The target is a universal stress protein from Nocardioides sp., and the binder is a nanobody, a single antibody domain that reaches its target mainly through three loops: CDR1, CDR2 and CDR3. The site poses a mixed chemical problem. Nonpolar helix residues, Ala73 and Leu76, lie near acidic Glu77 and Asp84, basic Arg61 and Arg87, and a strand around Leu85 whose backbone can hydrogen bond. A binder must therefore offer greasy, charged and polar groups, each in the right place. Everything said here about structure and binding comes from computer prediction; none of it has been measured. Numbering is sequential along each chain, not an antibody scheme.

Target sequence: MGDPSGVIVVGVDGSAGAAAALDFALAEGWKRGCTVEVVTAWLGAGHPEGTPESDDLTEGRARVHHMQGDVVARCLEDRPDVPDLERVVVHDYAGRVLVARAERASMVVVGSGTPSTVSHQVLGSVAEYCVRHSPVPVVIVPAPARLERRAAVAAHVG

Starting nanobody, the first template: QVQLVESGGGSVQAGGSLRLSCAASGTSFKILTMGWFRQAPGKEREGVAALNIIRGTTYYADSVKGRFTVSLDNAKNTVYLQMNSLKPEDTALYYCAAAFQNLLEEPKEEDFDYWGQGTQVTVSA

A model of the two together, with the target as the first chain:
């Protein structure tokens, strides 16, 4: 302990994969003695790259904080070991926020997102941005298998 | 999902003491920070105290520092606010709140996820 990069940054956006990414980050944070920093970035409705100036900052933040809290609460449910956990809500593009915060972290964790079948992409845009720009390792967590494994693990722990 | 129930409010004369309780229920969740807020008539709700449950660290607003103490009883899943040397200025509706994050600074309403319904504290001159 005493690592200056004792932070794991995890992106959470309300998608189906967000809980799986957070669950992975919490387990890793506990194992490594790292703080898990839950980051949710948001922009105006329907525009993942909209401008910060066009949004109602008070109402938007409250809505996003509530959604983030719901994801966090579900991941903390029945979990015996919880690392230090901090939450960040930023009115900006998620890729930029995650990469900027990664500069003081040991890893970035994100879900795979929704790839485009037309362009043969295997990753969503935020995950791809993190892979291209992150100064630290990026862990990409697929959605459905992780959620099923968490449920099975919780039943065994009880 | 989380239920917070405050109790222990009432009326006292200046210089008196009260102990507020906040019982938290919801067996499948982990609260990481408990906070106490208050709202005097005609004023905005303000943070009074907070307890980081994992680290055991506390925070107090300057107006109550040295007079109020927050503590936790894990066996009863209850957080207390001991209020000593009460002043008429402490008259307010007191709320407990819970957050699913560690808070290391002054508690802000926007960082809390669940709220109790409040308990009245009235301090007479």
């Amino acid at each position: 302990m005493g690592d200056p990069s004792g932070v794991i940054v995890v992106g959470v956006d309300g998608s189906a994969g967000a809980a799986a990414a957070l669950d992975f980050a919490l387990a890793e944070g506990w194992k490594r003695g790292c703080t898990v920093e839950v980051v949710t970035a948001w922009l105006g409705a329907g525009h993942p790259e909209g401008t910060p100036e066009s949004d109602d900052l008070t109402e938007g933040r409250a809505r996003v904080h509530h959604m983030q809290g719901d994801v966090v609460a579900r991941c903390l449910e029945d979990r015996p070991d919880v690392p230090d956990l901090e939450r960040v809500v930023v009115h900006d593009y998620a890729g930029r926020v995650l990469v900027a915060r990664a500069e003081r972290a040991s890893m970035v964790v994100v879900g795979s997102g929704t790839p485009s079948t037309v362009s043969h992409q295997v990753l969503g845009s935020v995950a791809e941005y993190c892979v291209r720009h992150s100064p630290v390792p990026v862990v990409i967590v697929p959605a459905p298998a992780r959620l099923e494994r968490r449920a099975a693990v919780a039943a065994h722990v009880g | 999902q989380v239920q917070l129930v405050e109790s222990g409010g009432g009326s006292v004369q200046a210089g008196g003491s009260l102990r507020l309780s906040c019982a938290a229920s919801g067996t499948s969740f982990k609260i990481l920070t408990m906070g106490w807020f208050r709202q005097a008539p005609g004023k905005e709700r303000e943070g009074v105290a907070a307890l980081n449950i994992i680290r055991g660290t506390t925070y107090y607003a300057d107006s109550v520092k040295g007079r109020f103490t927050v503590s936790l009883d894990n066996a009863k899943n209850t957080v207390y606010l001991q209020m000593n040397s009460l002043k008429p200025e402490d008259t307010a509706l007191y709320y407990c709140a819970a957050a699913f994050q560690n808070l290391l600074e002054e508690p802000k309403e926007e960082d809390f996820d669940y709220w109790g319904q409040g308990t009245q504290v009235t301090v007479s001159a």

In the starting model, the binder's Ser28, Lys30 and Leu32 (CDR1) meet the target's Glu77, Leu76 and Val82. The binder's Arg55 (CDR2) forms a salt bridge with the target's Asp84. In CDR3, Phe100 lies against Ala73, Gln101 and Asn102 engage the strand, and acidic residues face Arg61 and Arg87.

## Candidate 1: positions 102 and 104

Two swaps in CDR3 come together: serine in place of Asn102 and isoleucine in place of Leu104. How does a smaller polar group, paired with a reshaped greasy one, compare with the template?

Result: The candidate scores above the template and replaces it. Asn102 paired with the target's Leu85 through backbone and side chain; Ser102 keeps both links and adds a hydrogen bond to the target's Asp84. Residue 104 goes from a faint touch on Glu86 to no lasting contact. A small hydroxyl probably suits this polar spot, but the two swaps are not separated.

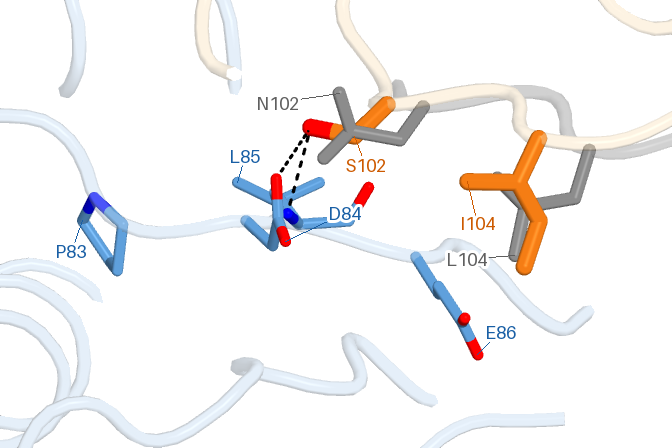
Serine in place of Asn102 and isoleucine in place of Leu104, with the target's Pro83, Asp84, Leu85 and Glu86; old side chains are gray, new ones orange and target residues blue. The close-ups each come from a single predicted structure, whose polar contacts are dashed; the text goes by what most predictions agree on, which may be fewer bonds.

## Candidate 2: positions 55 and 102

Lysine in place of Arg55, in CDR2, keeps a positive charge. Valine in place of Ser102, in CDR3, exchanges a hydroxyl for a greasy branch. What does the pair do?

Result: It scores far below the template, which stays. Arg55 had a salt bridge with the target's Asp84, and Ser102 had hydrogen bonds to Asp84 and Leu85. The model no longer places the binder reliably, so no new contacts can be read. Valine cannot replace the hydroxyl's hydrogen bonds, which may contribute, but the pair leaves the blame undivided.

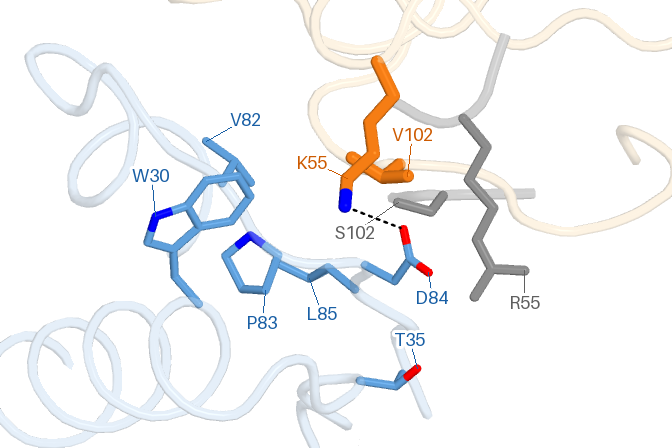
Valine in place of Ser102 and lysine in place of Arg55, with the target's Trp30, Thr35, Val82, Pro83, Asp84 and Leu85.

## Candidate 3: position 28

Histidine in place of Ser28, in CDR1, brings a larger, aromatic side chain. Does the extra size matter?

Result: The candidate scores level with the template, which is kept. Ser28 made a hydrogen bond to the target's Asp78; His28 instead rests against the neighboring Glu77. One modest contact seems to be traded for another.

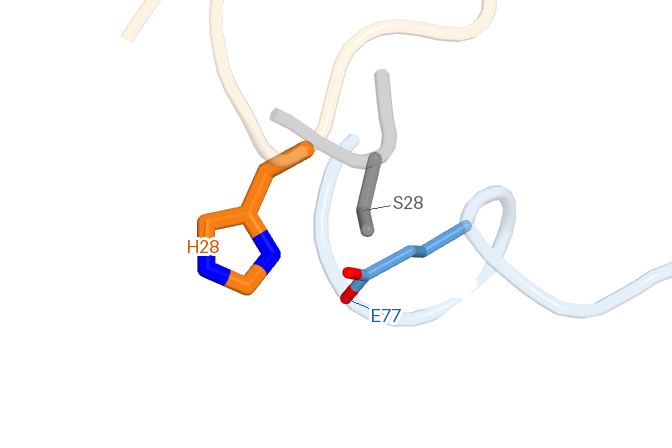
Histidine in place of Ser28, with the target's Glu77; the old binder is laid onto the new pose.

## Candidate 4: position 101

Isoleucine in place of Gln101, in CDR3, exchanges a long polar side chain for a branched greasy one. How does the template respond?

Result: This scores far below the template, which remains in place. Gln101 lay against the target's Leu85 and Arg87. With isoleucine, the predicted placement cannot be trusted, so the contacts do not show why the swap fares so badly.

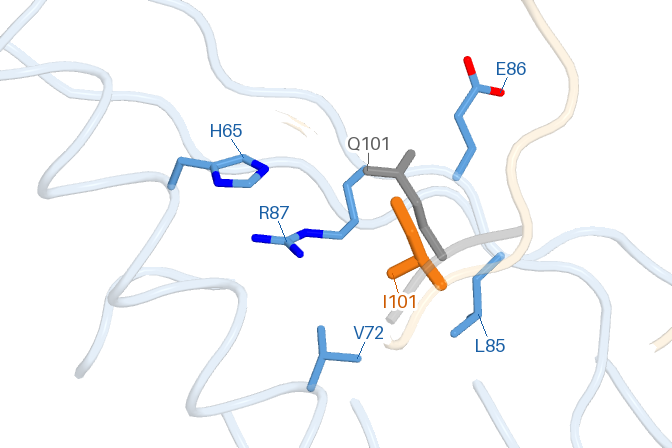
Isoleucine in place of Gln101, with the target's His65, Val72, Leu85, Glu86 and Arg87.

## Candidate 5: positions 100 and 101

Two neighbors in CDR3 change: lysine in place of Phe100 and glycine in place of Gln101. One swap adds charge and the other removes a side chain. What follows?

Result: The pair scores far below the template, which carries on unchanged. Phe100 sat on the target's Ala73 and Leu76, and Gln101 on Leu85 and Arg87; the new model has no dependable placement for either replacement. A charged lysine is a poor match for a nonpolar patch, a likely factor, though the share due to each swap is unknown.

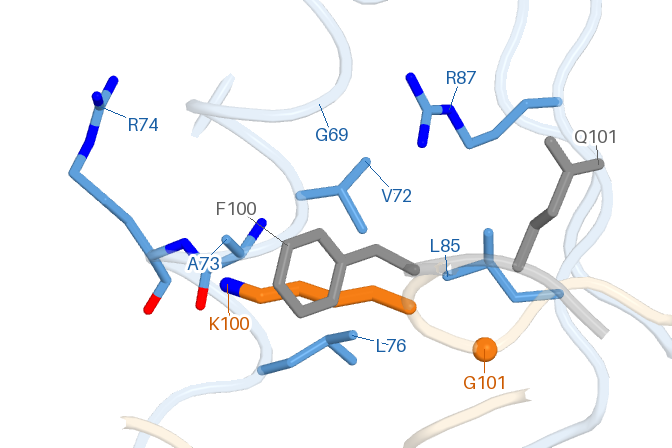
Lysine in place of Phe100 and glycine in place of Gln101, with the target's Gly69, Val72, Ala73, Arg74, Leu76, Leu85 and Arg87; the variant is laid onto the earlier design's pose.

## Candidate 6: positions 111 and 113

Serine in place of Asp111 and asparagine in place of Asp113 remove two negative charges from CDR3 while keeping polar groups. Is polarity enough?

Result: The candidate scores far below the template, so the template stays. Asp113 had a salt bridge with the target's Arg87, while Asp111 made only slight contact with His65. Neither replacement holds a lasting contact, and the binder settles in a different pose. Lost negative charge beside a basic residue is a reasonable explanation, but the pair does not show which aspartate matters more.

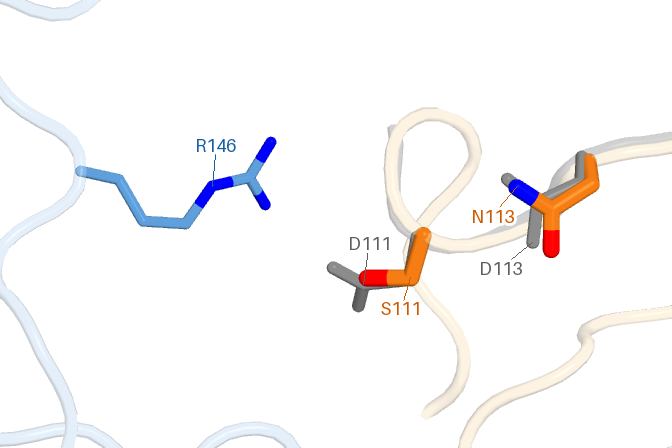
Asparagine in place of Asp113 and serine in place of Asp111, with the target's Arg146; the old binder is laid onto the new pose.

## Candidate 7: position 54

Leucine in place of Ile54, in CDR2, moves a branch without changing the side chain's size or greasy character. Can so small a change register?

Result: It does: the candidate scores above the template and becomes the new one. Yet the listed contacts are identical, with both side chains lightly touching the target's Val82, Pro83 and Asp84. The contacts do not explain the gain.

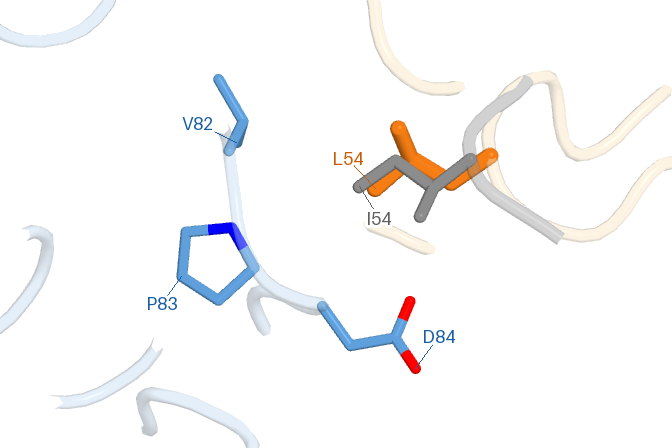
Leucine in place of Ile54, with the target's Val82, Pro83 and Asp84.

## Candidate 8: position 100

Leucine in place of Phe100, in CDR3, gives up an aromatic ring for a smaller greasy side chain. Which does the site prefer?

Result: Leucine scores above the template and is carried forward. Phe100 rested on the target's Ala73; Leu100 covers both Val72 and Ala73. In CDR1, Ser28 gains backbone pairing with Asp78, Phe29 reaches Leu76, and Leu32 reaches Leu85. A compact nonpolar group probably suits these small nonpolar helix residues.

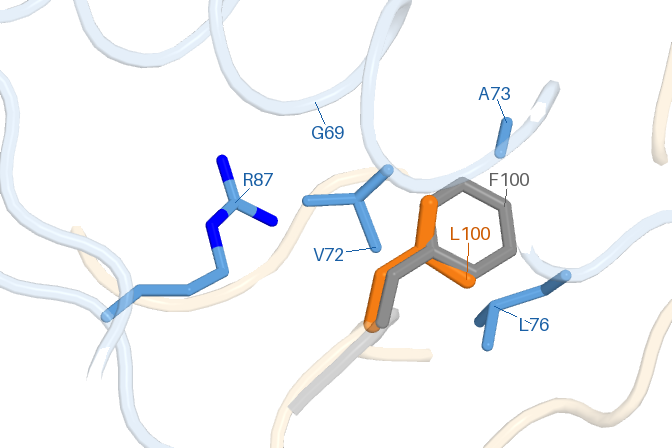
Leucine in place of Phe100, with the target's Gly69, Val72, Ala73, Leu76 and Arg87.

## Candidate 9: position 106

Lysine in place of Glu106, in CDR3, reverses a charge. Does the target notice?

Result: The candidate scores about even with the template, which is retained. Neither Glu106 nor Lys106 has a lasting contact with the target, so the charge reversal has little nearby to act on.

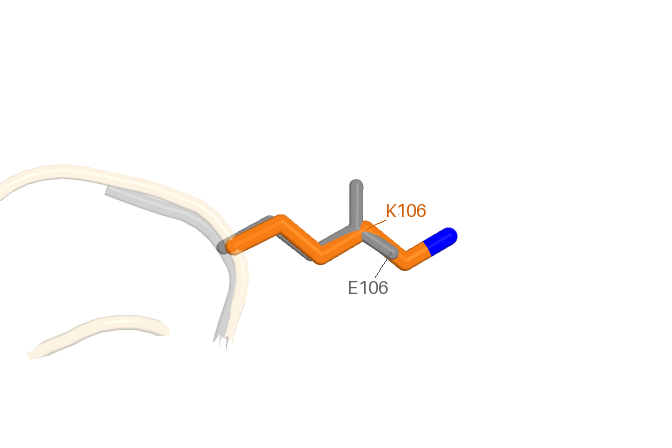
Lysine in place of Glu106; no target residue is close enough to be drawn.

## Candidate 10: position 101

Glycine in place of Gln101, in CDR3, now comes alone. How much does this side chain contribute?

Result: The candidate scores below the template, which stays. Gln101 lay on the target's Leu85 and Arg87 and hydrogen bonded to Arg87's backbone; Gly101 only grazes Leu85. The pose shifts. Binder Arg55 gains a salt bridge with Glu86, but Ser28 loses its bonds to Glu77 and Asp78. With no side chain, glycine probably leaves too little to hold the strand.

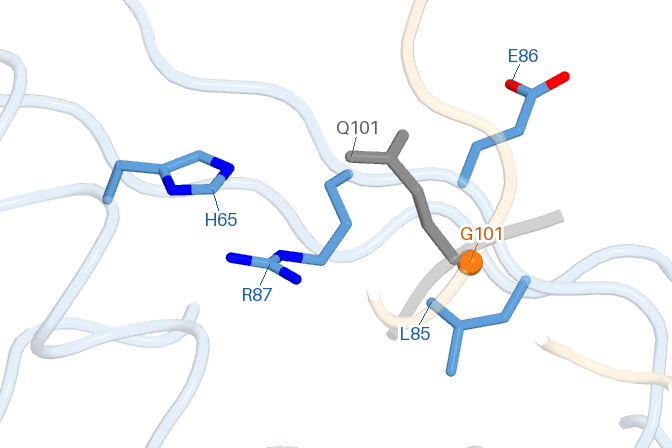
Glycine in place of Gln101, with the target's His65, Leu85, Glu86 and Arg87.

## Candidate 11: position 32

Alanine in place of Leu32, in CDR1, keeps the nonpolar character but trims the size. Is a greasy stub sufficient?

Result: It scores far below the template, and the template holds. Leu32 lay against the target's Leu85, whereas Ala32 has no lasting contact. Ser28's hydrogen bond to Glu77 also disappears. Alanine is probably too small to fill the space.

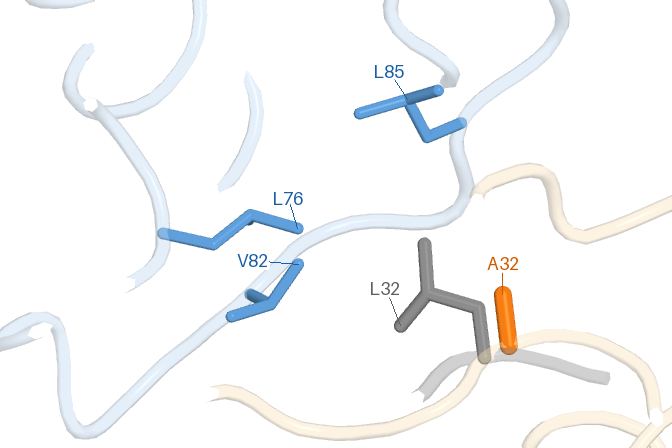
Alanine in place of Leu32, with the target's Leu76, Val82 and Leu85.

## Candidate 12: position 55

Proline in place of Arg55, in CDR2, substitutes a rigid, uncharged residue for a long basic one. What happens to the prediction?

Result: The candidate scores far below the template, which is unchanged. Arg55 held a salt bridge with the target's Asp84 and also touched Met1. The model gives no reliable placement for the proline variant. Losing the positive charge opposite an aspartate is a likely cause.

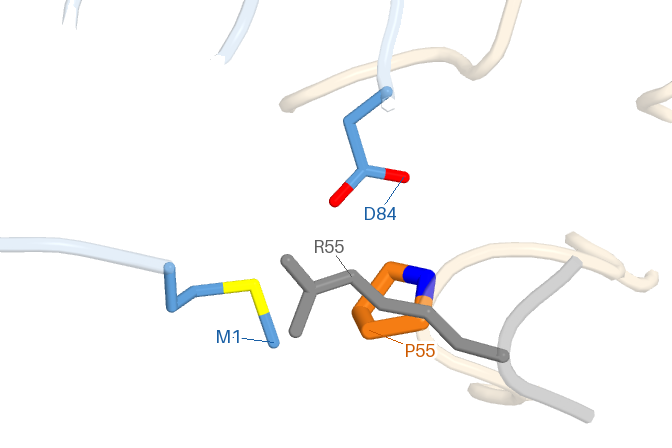
Proline in place of Arg55, with the target's Met1 and Asp84; the variant is laid onto the earlier design's pose.

## Candidate 13: position 101

Methionine in place of Gln101, in CDR3, keeps a long, unbranched side chain but loses the amide. Which property counts?

Result: The candidate scores level with the template, which is kept. Met101 still lies against the target's Arg87 but gives up the hydrogen bond to its backbone and the contact with Leu85. Length appears to make up for lost polarity here.

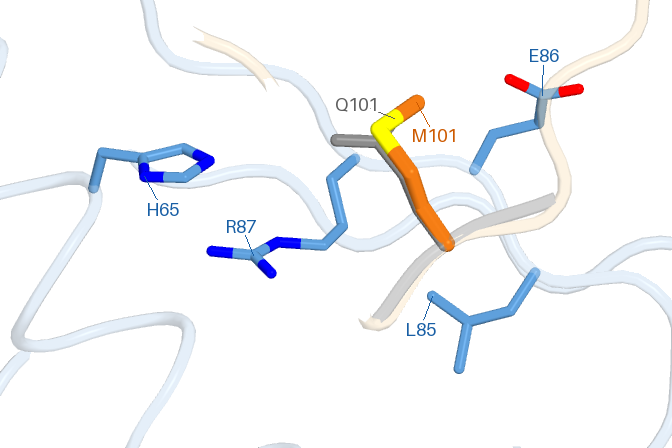
Methionine in place of Gln101, with the target's His65, Leu85, Glu86 and Arg87.

## Candidate 14: position 102

Alanine in place of Ser102, in CDR3, removes just the hydroxyl. What is that group worth?

Result: Alanine scores below the template, so serine remains. The backbone pairing with the target's Leu85 survives, but the side chain's hydrogen bond to Leu85's backbone and the contact with Asp84 are lost. The hydroxyl appears to add to the predicted binding.

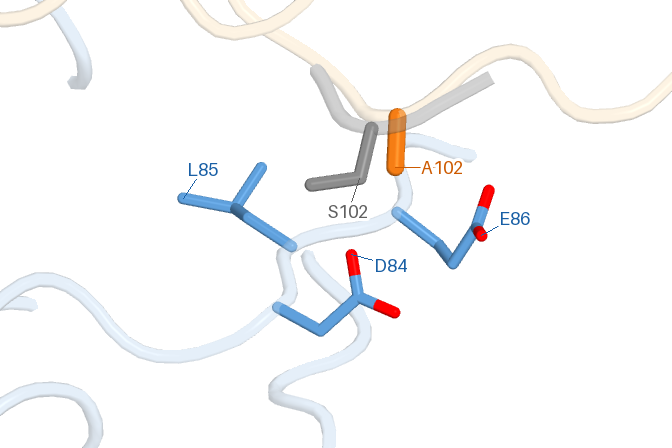
Alanine in place of Ser102, with the target's Asp84, Leu85 and Glu86.

## Candidate 15: position 110

Glutamine in place of Glu110, in CDR3, removes a negative charge at nearly constant size. Is the charge needed?

Result: The candidate scores about the same as the template, which stays. Both Glu110 and Gln110 lie against the target's Arg61. Since that contact survives, size and polarity seem to suffice here.

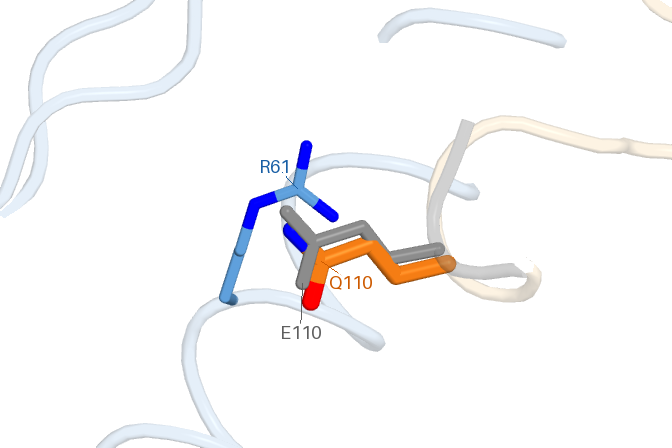
Glutamine in place of Glu110, with the target's Arg61.

## Candidate 16: positions 55 and 104

Lysine in place of Arg55, in CDR2, joins leucine in place of Ile104, in CDR3. Can the template absorb both conservative swaps?

Result: It can: the pair scores level with the template, though it does not replace it. Lys55 keeps the salt bridge with the target's Asp84. Arg55's contact with Met1 goes, as does Ile104's. The retained positive charge may explain the tolerance, although a paired test cannot rule out offsetting effects.

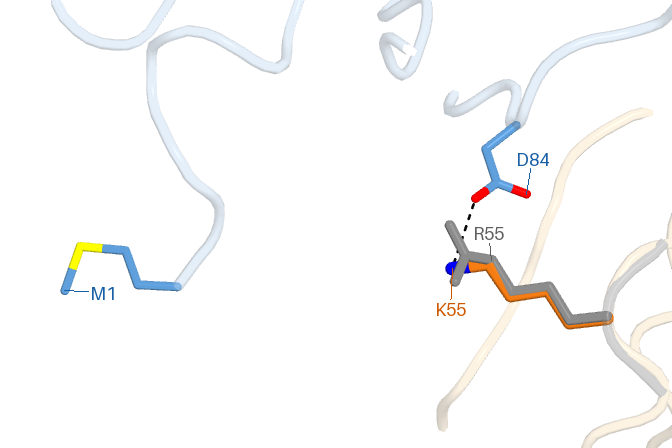
Lysine in place of Arg55, with the target's Met1 and Asp84.

## Candidate 17: position 102

Threonine in place of Ser102, in CDR3, keeps a hydroxyl and adds a methyl group. Does the added bulk change the result?

Result: The candidate scores about even with the template, and serine is kept. Thr102 retains both the backbone pairing with the target's Leu85 and the side chain's hydrogen bond to that residue's backbone, losing only the contact with Asp84. Keeping the hydroxyl seems to matter more than the extra methyl.

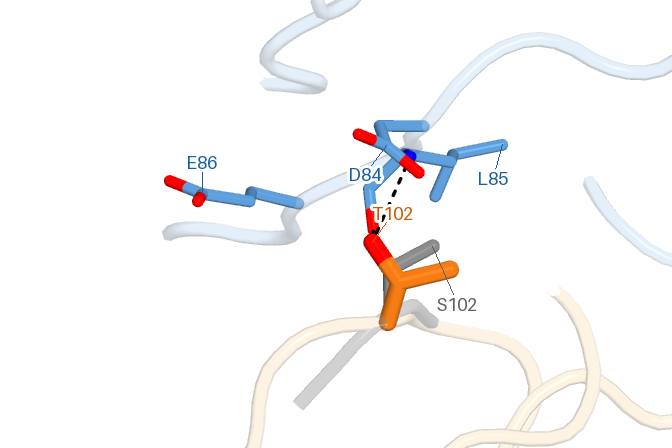
Threonine in place of Ser102, with the target's Asp84, Leu85 and Glu86.

## The design that stands

The overall best is the template set by candidate 8. It carries Leu54, Leu100, Ser102 and Ile104, and scores far above the starting nanobody, with a confidently predicted interface.

Final sequence: QVQLVESGGGSVQAGGSLRLSCAASGTSFKILTMGWFRQAPGKEREGVAALNILRGTTYYADSVKGRFTVSLDNAKNTVYLQMNSLKPEDTALYYCAAALQSLIEEPKEEDFDYWGQGTQVTVSA

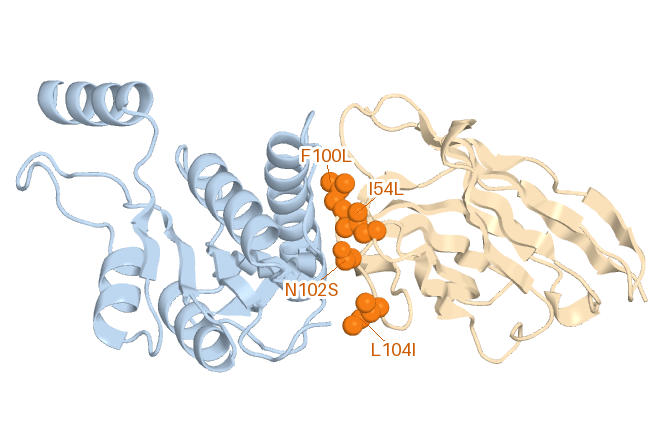
The whole final complex, with the target pale blue, the binder pale orange, and the side chains that differ from the start shown as orange spheres.

## What this target wants from a binder

The predictions favor a greasy contact at each side of the site. Binder position 32 needs leucine's bulk against the target's Leu85; alanine is too little. Position 100 favors leucine over phenylalanine against Val72 and Ala73, and lysine there is a risk, though it was tried only alongside another swap.

Along the strand, position 102 favors a small side chain with a hydroxyl: serine and threonine score alike, while alanine falls below. Valine also looks unwise, but its only test was paired. Position 101 favors a long, unbranched side chain, either glutamine or methionine; glycine and isoleucine are best avoided.

Charge needs matching by position. Position 55 favors a positive group facing Asp84: arginine serves, lysine can, and proline should be avoided. Lysine's one poor showing came with valine at 102. Aspartates at 111 and 113 are worth keeping near Arg61 and Arg87, although only their joint loss was tested. At 110, glutamine does as well as glutamate.

Elsewhere there is more freedom. Position 28 accepts serine or histidine, and position 106 accepts either charge. Leucine at 54 is favored for reasons the contacts do not reveal, and the separate value of isoleucine at 104 remains unsettled.